# Mutating a nanobody against a NUDIX hydrolase

Our target is a NUDIX hydrolase from an unclassified Desulfovibrio.

Target sequence: MKRQVVCPHCGEPYSSYKNPTPTADVVIYSPDRGVVIISRANEPVGFALPGGFIEEGECAETAAVREMREETGLDVELTGLLGVYSRPDRDPRQHTLTVAFTGRPRNPEALCAGDDAAQAA

Starting nanobody, numbered sequentially along the chain: DVQLVESGGGLVHPGGSLRLSCAASGRTSSIFLMGWFRQAPGKDREFVAAIFAVGGFPYYADSVQGRFTISRDNDKNSVYLQMNSLKPEDTAVYYCAAKEDPTFLGSPEGNYYWGRGTQVTVSS

Predicted starting complex, target first:
């Protein structure tokens, strides 16, 4: 959808696009440790898959691997694509589009006690 | 869009077992997660267990870990909750829930499809 914005130099209106914010999530699974789930202390309180924003200049796969290291300490090998999820109401804070992958940790012991992440099945 | 029908609730003594079932119908191919929440009288609806549609990965609330087992039958579009070692604190209406995206079932604030619920009572 186009929206009107105001040029900060001249004050004249011009059109700009407002797009969903892209993110990447990973279902990290290992047979002996289960699925990695993040507990959220901030709003919305609850649980989430580990993930984060895809940065400009970055492929979705690269963002997924980077975010897993940042959020879980895990070096994740992506094993598949679950899907793309983009419902306008999926995130109450803003409209996001997420690319969800499956992955396997190369260093499962690096997920330590004290992180917001951990779940064994 | 998606309809969920629970069954298997009932009255059981402490230490007993029950198996809940939830059959999904409608647009079931879009389901990302299915699971169970419960609500005791005067309390908020709380997460119990969930299972991912792809891969069948289960996830449990701490309060039921080791006692409850969630499983899925893809051919019947159904999920099951085997509840063992039941306690009076497990008494609640149990709701089947489904989501079409990867937000957690741990918070009931998301866009879930809900069943009508089935009563589980654990009492002497």

Every structure and outcome here is a computer's prediction of the interface, and none is a laboratory measurement.

## V to A at position 54, F to P at 57, F to Y at 104, S to H at 107

Introducing these four mutations into the binder sharply decreases its predicted affinity. In the parent sequence, CDR2 rests V54 on the target's L82 and F57 on its V27, Y29 and V35, while positions 104 and 107 make only glancing contact. The mutant has no reliable pose. Shrinking two hydrophobic side chains may be costly, but we cannot single out a cause, and we keep the parent.

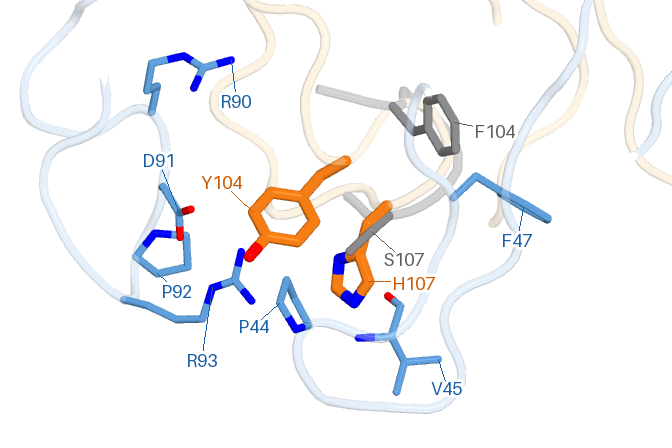
F to Y at 104 and S to H at 107 are overlaid on the parent's pose near target P44, V45 and F47, with old side chains gray, new ones orange and target residues blue. Each close-up shows one of several predicted models, with close polar atoms joined by dashes; only those that persist from model to model count as bonds in the text.

## D to F at position 101, S to N at 107

Predicted engagement of the target by this mutant wanes dramatically. The binder's D101 lies against target R90, and S107 brushes target V45 and G46. After the mutations, no pose is convincing. Phenylalanine removes a negative charge beside an arginine, a plausible cost, though position 107 changes too. Both mutations are dropped.

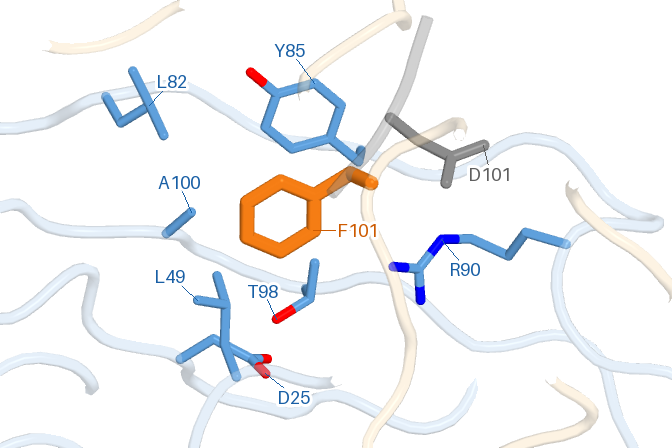
D to F at 101 is shown with target L49, Y85 and R90.

## F to D at position 104

With aspartate at 104, the binder's modelled hold is essentially unchanged. The old ring grazes target F47, and the aspartate grazes F47 and V45. Nearby, binder P102 and L105 pick up target L49 and A48. So little contact is at stake that the ring seems dispensable, but without a gain the parent stays.

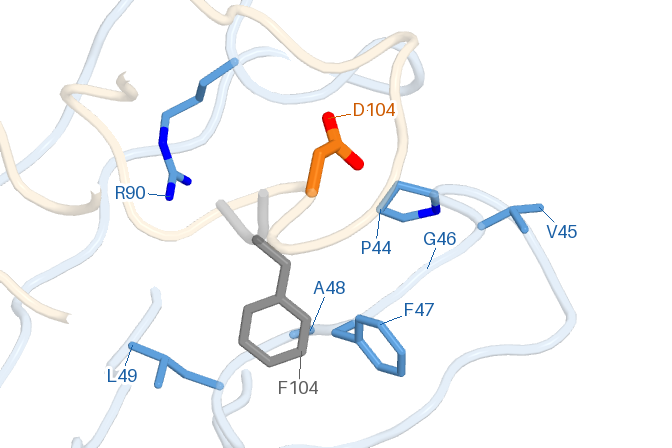
F to D at 104 is shown with target V45, G46 and F47.

## Y to R at position 59

Predicted binding is preserved with arginine at 59. Like the tyrosine, it lies on target I37 and F47, perhaps using the hydrocarbon part of its long side chain. The pose shifts, however: binder F32, for example, trades target Y85 for V27, and F52 loses target L49. The exchanges appear to balance, and we keep tyrosine.

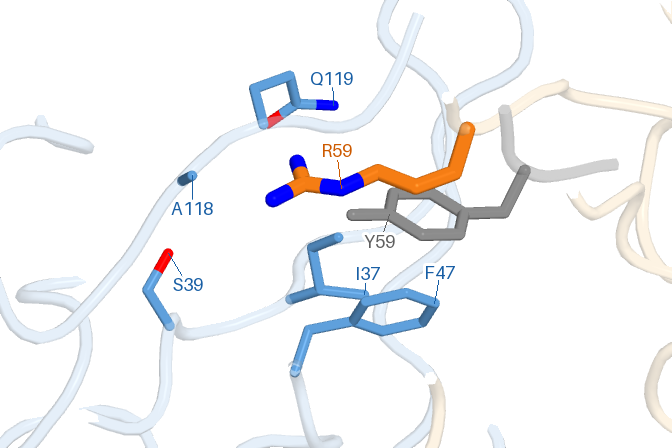
Y to R at 59 is shown with target I37, S39 and F47.

## F to W at position 57

Introducing tryptophan at 57 increases the binder's predicted affinity. Both rings sit on target V27, Y29 and V35, and binder F104 gains a contact with target D91. Notice that position 57 keeps the same partners. The larger indole probably covers this hydrophobic strand surface more fully. This mutant becomes the parent sequence.

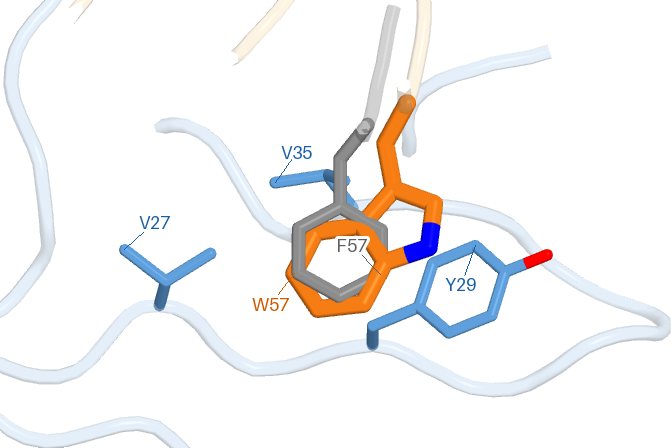
F to W at 57 is shown with target V27, Y29 and V35.

## D to F at position 101, P to L at 102

The mutant's computed engagement of the target falls steeply. In this parent, binder D101 forms a salt bridge with target R90, and P102 rests on target Y85. The mutant cannot be placed with confidence. It gives up both a charge pair and a proline that may stiffen CDR3, and either could matter. We keep neither mutation.

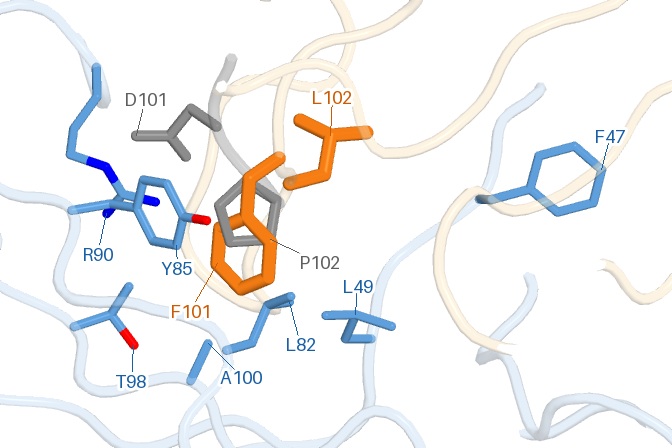
D to F at 101 and P to L at 102 are shown with target L49, Y85 and R90.

## M to I at position 34, E to D at 100

In this mutant, the predicted hold on the target is about the same. Neither residue at 34 makes steady contact, and either acid at 100 only skims target Y85. Binder E109 no longer sits near the like-charged target E43, with no evident benefit. The parent remains.

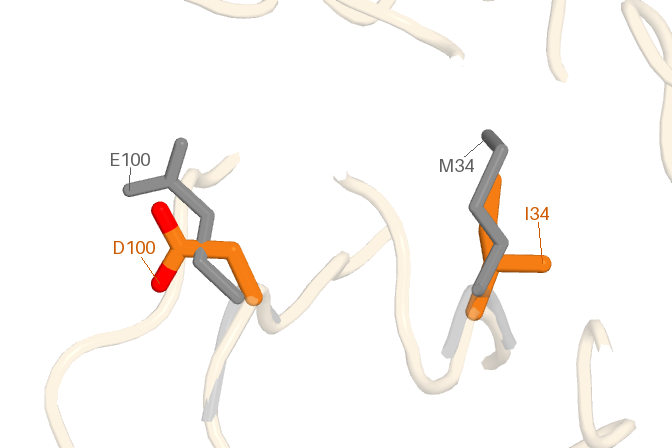
E to D at 100 and M to I at 34 are shown, with no target residue near enough to draw.

## T to D at position 103, F to N at 104

Modelled binding is maintained under these two mutations. Binder T103 hydrogen-bonds to target R90, whereas D103 forms a salt bridge with it, and D101 loses its own. One acid seems to replace another. Meanwhile, N104 gives up the ring's contacts with target R40, P44, D91 and P92. Gains and losses may cancel, and we stay with the parent.

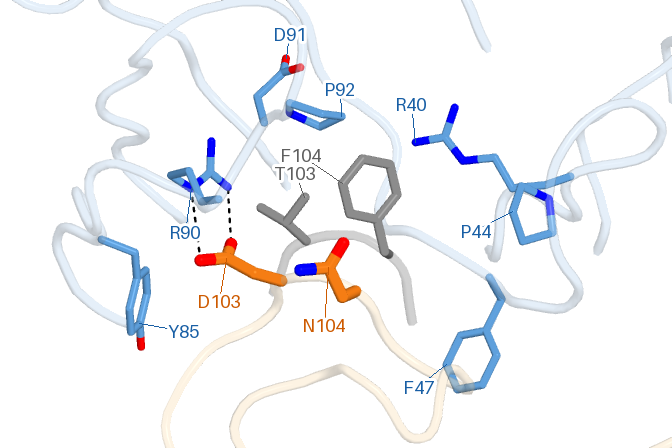
F to N at 104 and T to D at 103 are shown with target P44, R90, D91 and P92.

## A to W at position 53, V to R at 54, E to D at 100, T to S at 103

Together, these mutations raise the predicted affinity. Binder R54 keeps the valine's contact with target L82 and adds a hydrogen bond to the backbone of L81. Arginine suits such a spot, with a hydrocarbon stem for packing and a polar tip for bonding.

Binder D100 now forms a salt bridge with target R87, and S103 bonds to the backbone of R90, the residue T103 also bonded to. Position 53 has no steady contact before or after. The new polar links may explain the gain, but none is tested alone. All four mutations enter the parent sequence.

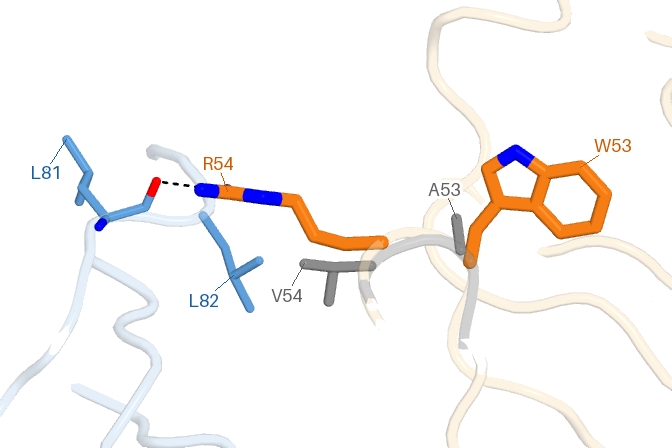
V to R at 54 and A to W at 53 are shown with target L81 and L82.

## F to I at position 32, W to Y at 57

Predicted engagement wanes in this mutant. In CDR1, F32 spans target L49, L82 and Y85, but isoleucine reaches only Y85. In this parent, binder W57 also reaches target T102, which tyrosine misses. Binder F52 loses target V35, I37 and L49 as well. Two smaller side chains seem to loosen the hydrophobic center, so the parent stands.

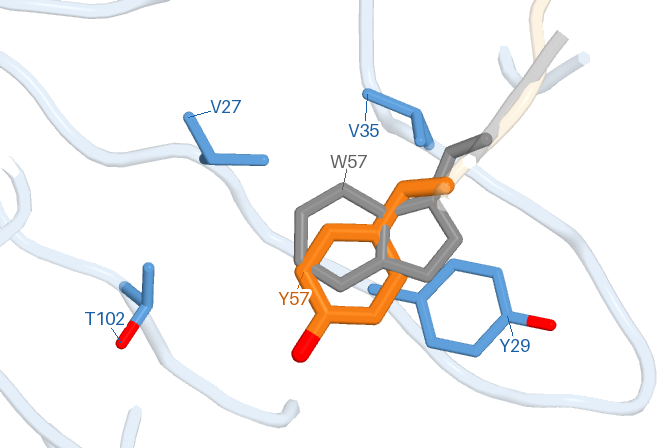
W to Y at 57 is shown with target V27, Y29, V35 and T102.

## F to Y at position 104

With tyrosine at 104, the binder's computed hold is much as before. The ring still lies on target P44 and P92 but loses D91, and binder Y59 loses target F47. The added hydroxyl finds no evident partner. This position again looks tolerant, and we keep phenylalanine.

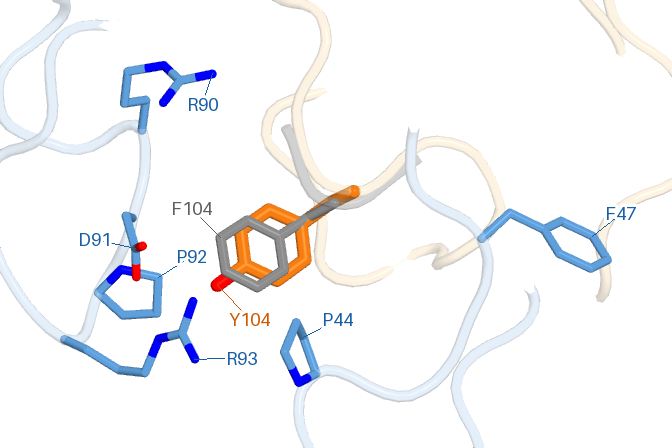
F to Y at 104 is shown with target P44, D91 and P92.

## W to F at position 57

Predicted binding is impaired by the return to phenylalanine. The smaller ring keeps target V27, Y29 and V35 but falls short of T102. Because this mutation comes alone, it shows that tryptophan itself matters, probably through its broader surface. W57 stays.

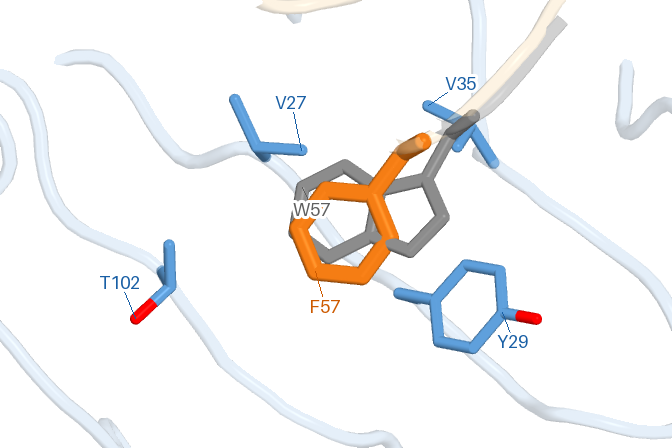
W to F at 57 is shown with target V27, Y29, V35 and T102.

## W to Y at position 57, N to A at 111

Introducing this pair lowers the binder's expected affinity. Tyrosine again misses target T102, and binder Y59 loses target A120. Binder N111 only grazes target R87 and D89, and alanine still grazes R87. Given the phenylalanine result, the smaller ring is the likelier cause, though we cannot clear the alanine. We keep the parent.

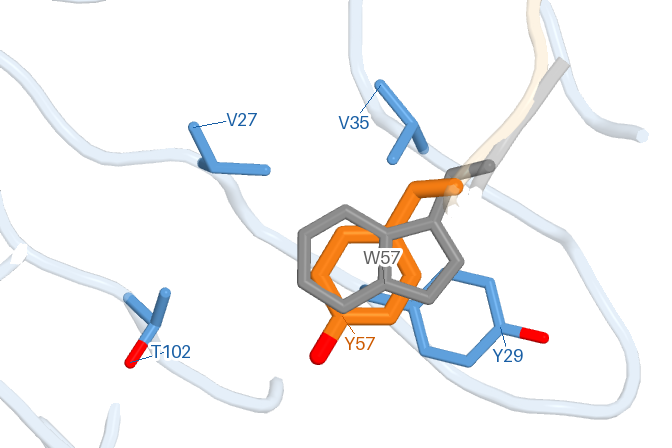
W to Y at 57 is shown against target V27, Y29, V35 and T102.

## S to E at position 103

Modelled engagement persists essentially unchanged with glutamate at 103. The serine's hydrogen bond to the backbone of target R90 gives way to a salt bridge with that arginine. But glutamate also comes near target D25 and D91, so repulsion may offset the attraction. The lesson is to look at every charge in the neighborhood. Serine stays.

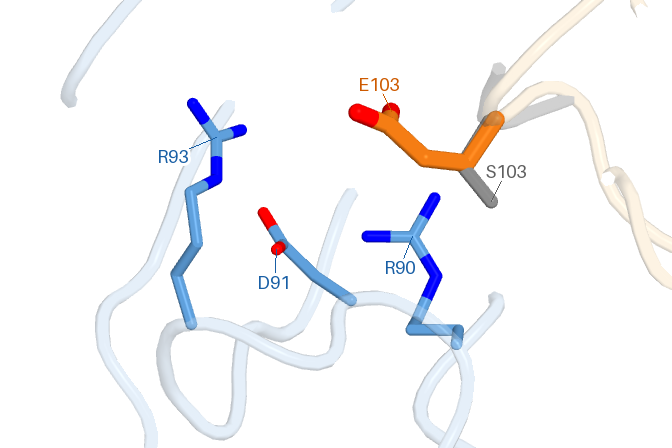
S to E at 103 is shown with target R90, D91 and R93.

## M to I at position 34, G to S at 106

In this mutant, the predicted hold on the target is stronger. Binder G106 only brushes target V45, G46 and F47, whereas serine rests against F47 and hydrogen-bonds to its backbone. Next door, binder L105 gains target A48. Position 34 still makes no steady contact, and isoleucine there brought no gain in its earlier pairing. That points to serine, without proving it. Both mutations join the parent sequence.

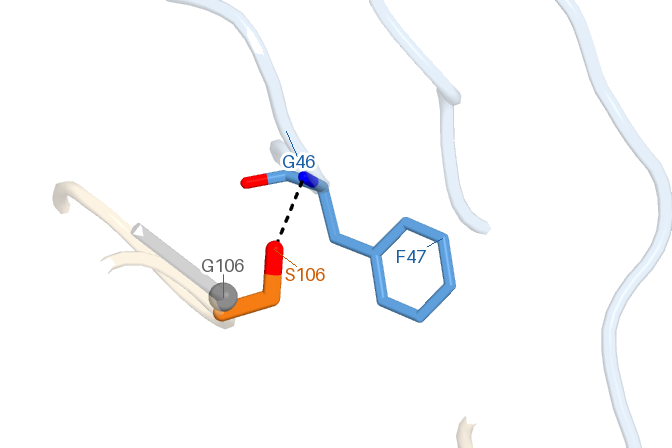
G to S at 106 is shown with target G46 and F47.

## W to F at position 57, S to G at 106

Predicted binding is severely impaired under these two reversions. Phenylalanine loses target T102, and glycine loses the hydrogen bond to target F47. Binder F52 and L105 also let go of target I37 and A48. The drop exceeds the one we saw for phenylalanine alone in the previous parent, which suggests that serine contributes too. We keep W57 and S106.

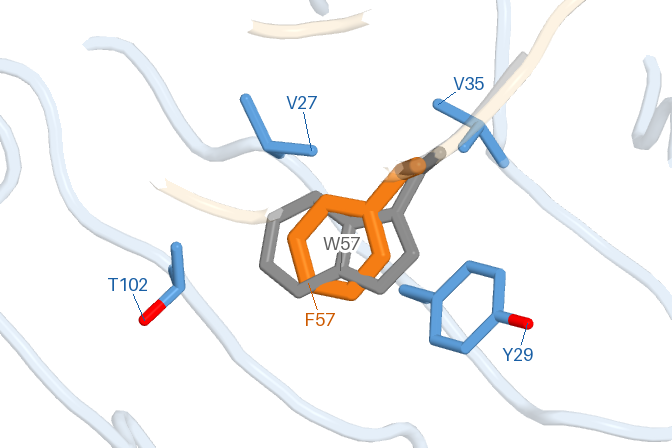
W to F at 57 is drawn with target V27, Y29, V35 and T102.

## What this target wants

The best design overall: DVQLVESGGGLVHPGGSLRLSCAASGRTSSIFLIGWFRQAPGKDREFVAAIFWRGGWPYYADSVQGRFTISRDNDKNSVYLQMNSLKPEDTAVYYCAAKDDPSFLSSPEGNYYWGRGTQVTVSS

It carries I34, W53, R54, W57, D100, S103 and S106 in place of the starting residues. Its modelled interface is confident, and it is predicted to bind far better than the starting nanobody.

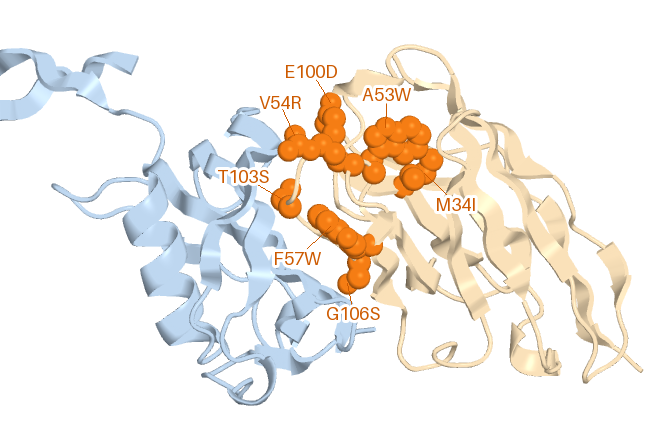
The whole final complex shows the target in pale blue and the binder in pale orange, with side chains that differ from the start as orange spheres.

First, the predictions favor broad aromatic cover on the target's hydrophobic surface. The clearest case is tryptophan at binder position 57, over target V27, Y29, V35 and T102. Around it, binder F52 covers target V27, V35, I37 and L49, and binder F32 covers L49, L82 and Y85. Binder Y59 lies on target I37 and F47, where arginine also serves.

Second, they favor hydrogen bonds to the target's backbone: binder R54 to L81, S103 to R90, and S106 to F47, although these side chains all arrive alongside other mutations. Binder L105 adds a backbone-to-backbone bond with target F47 while packing on F47, A48 and L49.

Third, they favor keeping an acid beside target R90, supplied here by binder D101, with P102 resting on target Y85. A second acid at 103 brings no predicted gain, and position 104 accepts both aromatic and small polar residues.

The predictions argue against a smaller ring at 57. They also counsel caution over shrinking F32, returning 106 to glycine or putting phenylalanine at 101, each of which appears only in combinations modelled to bind more weakly.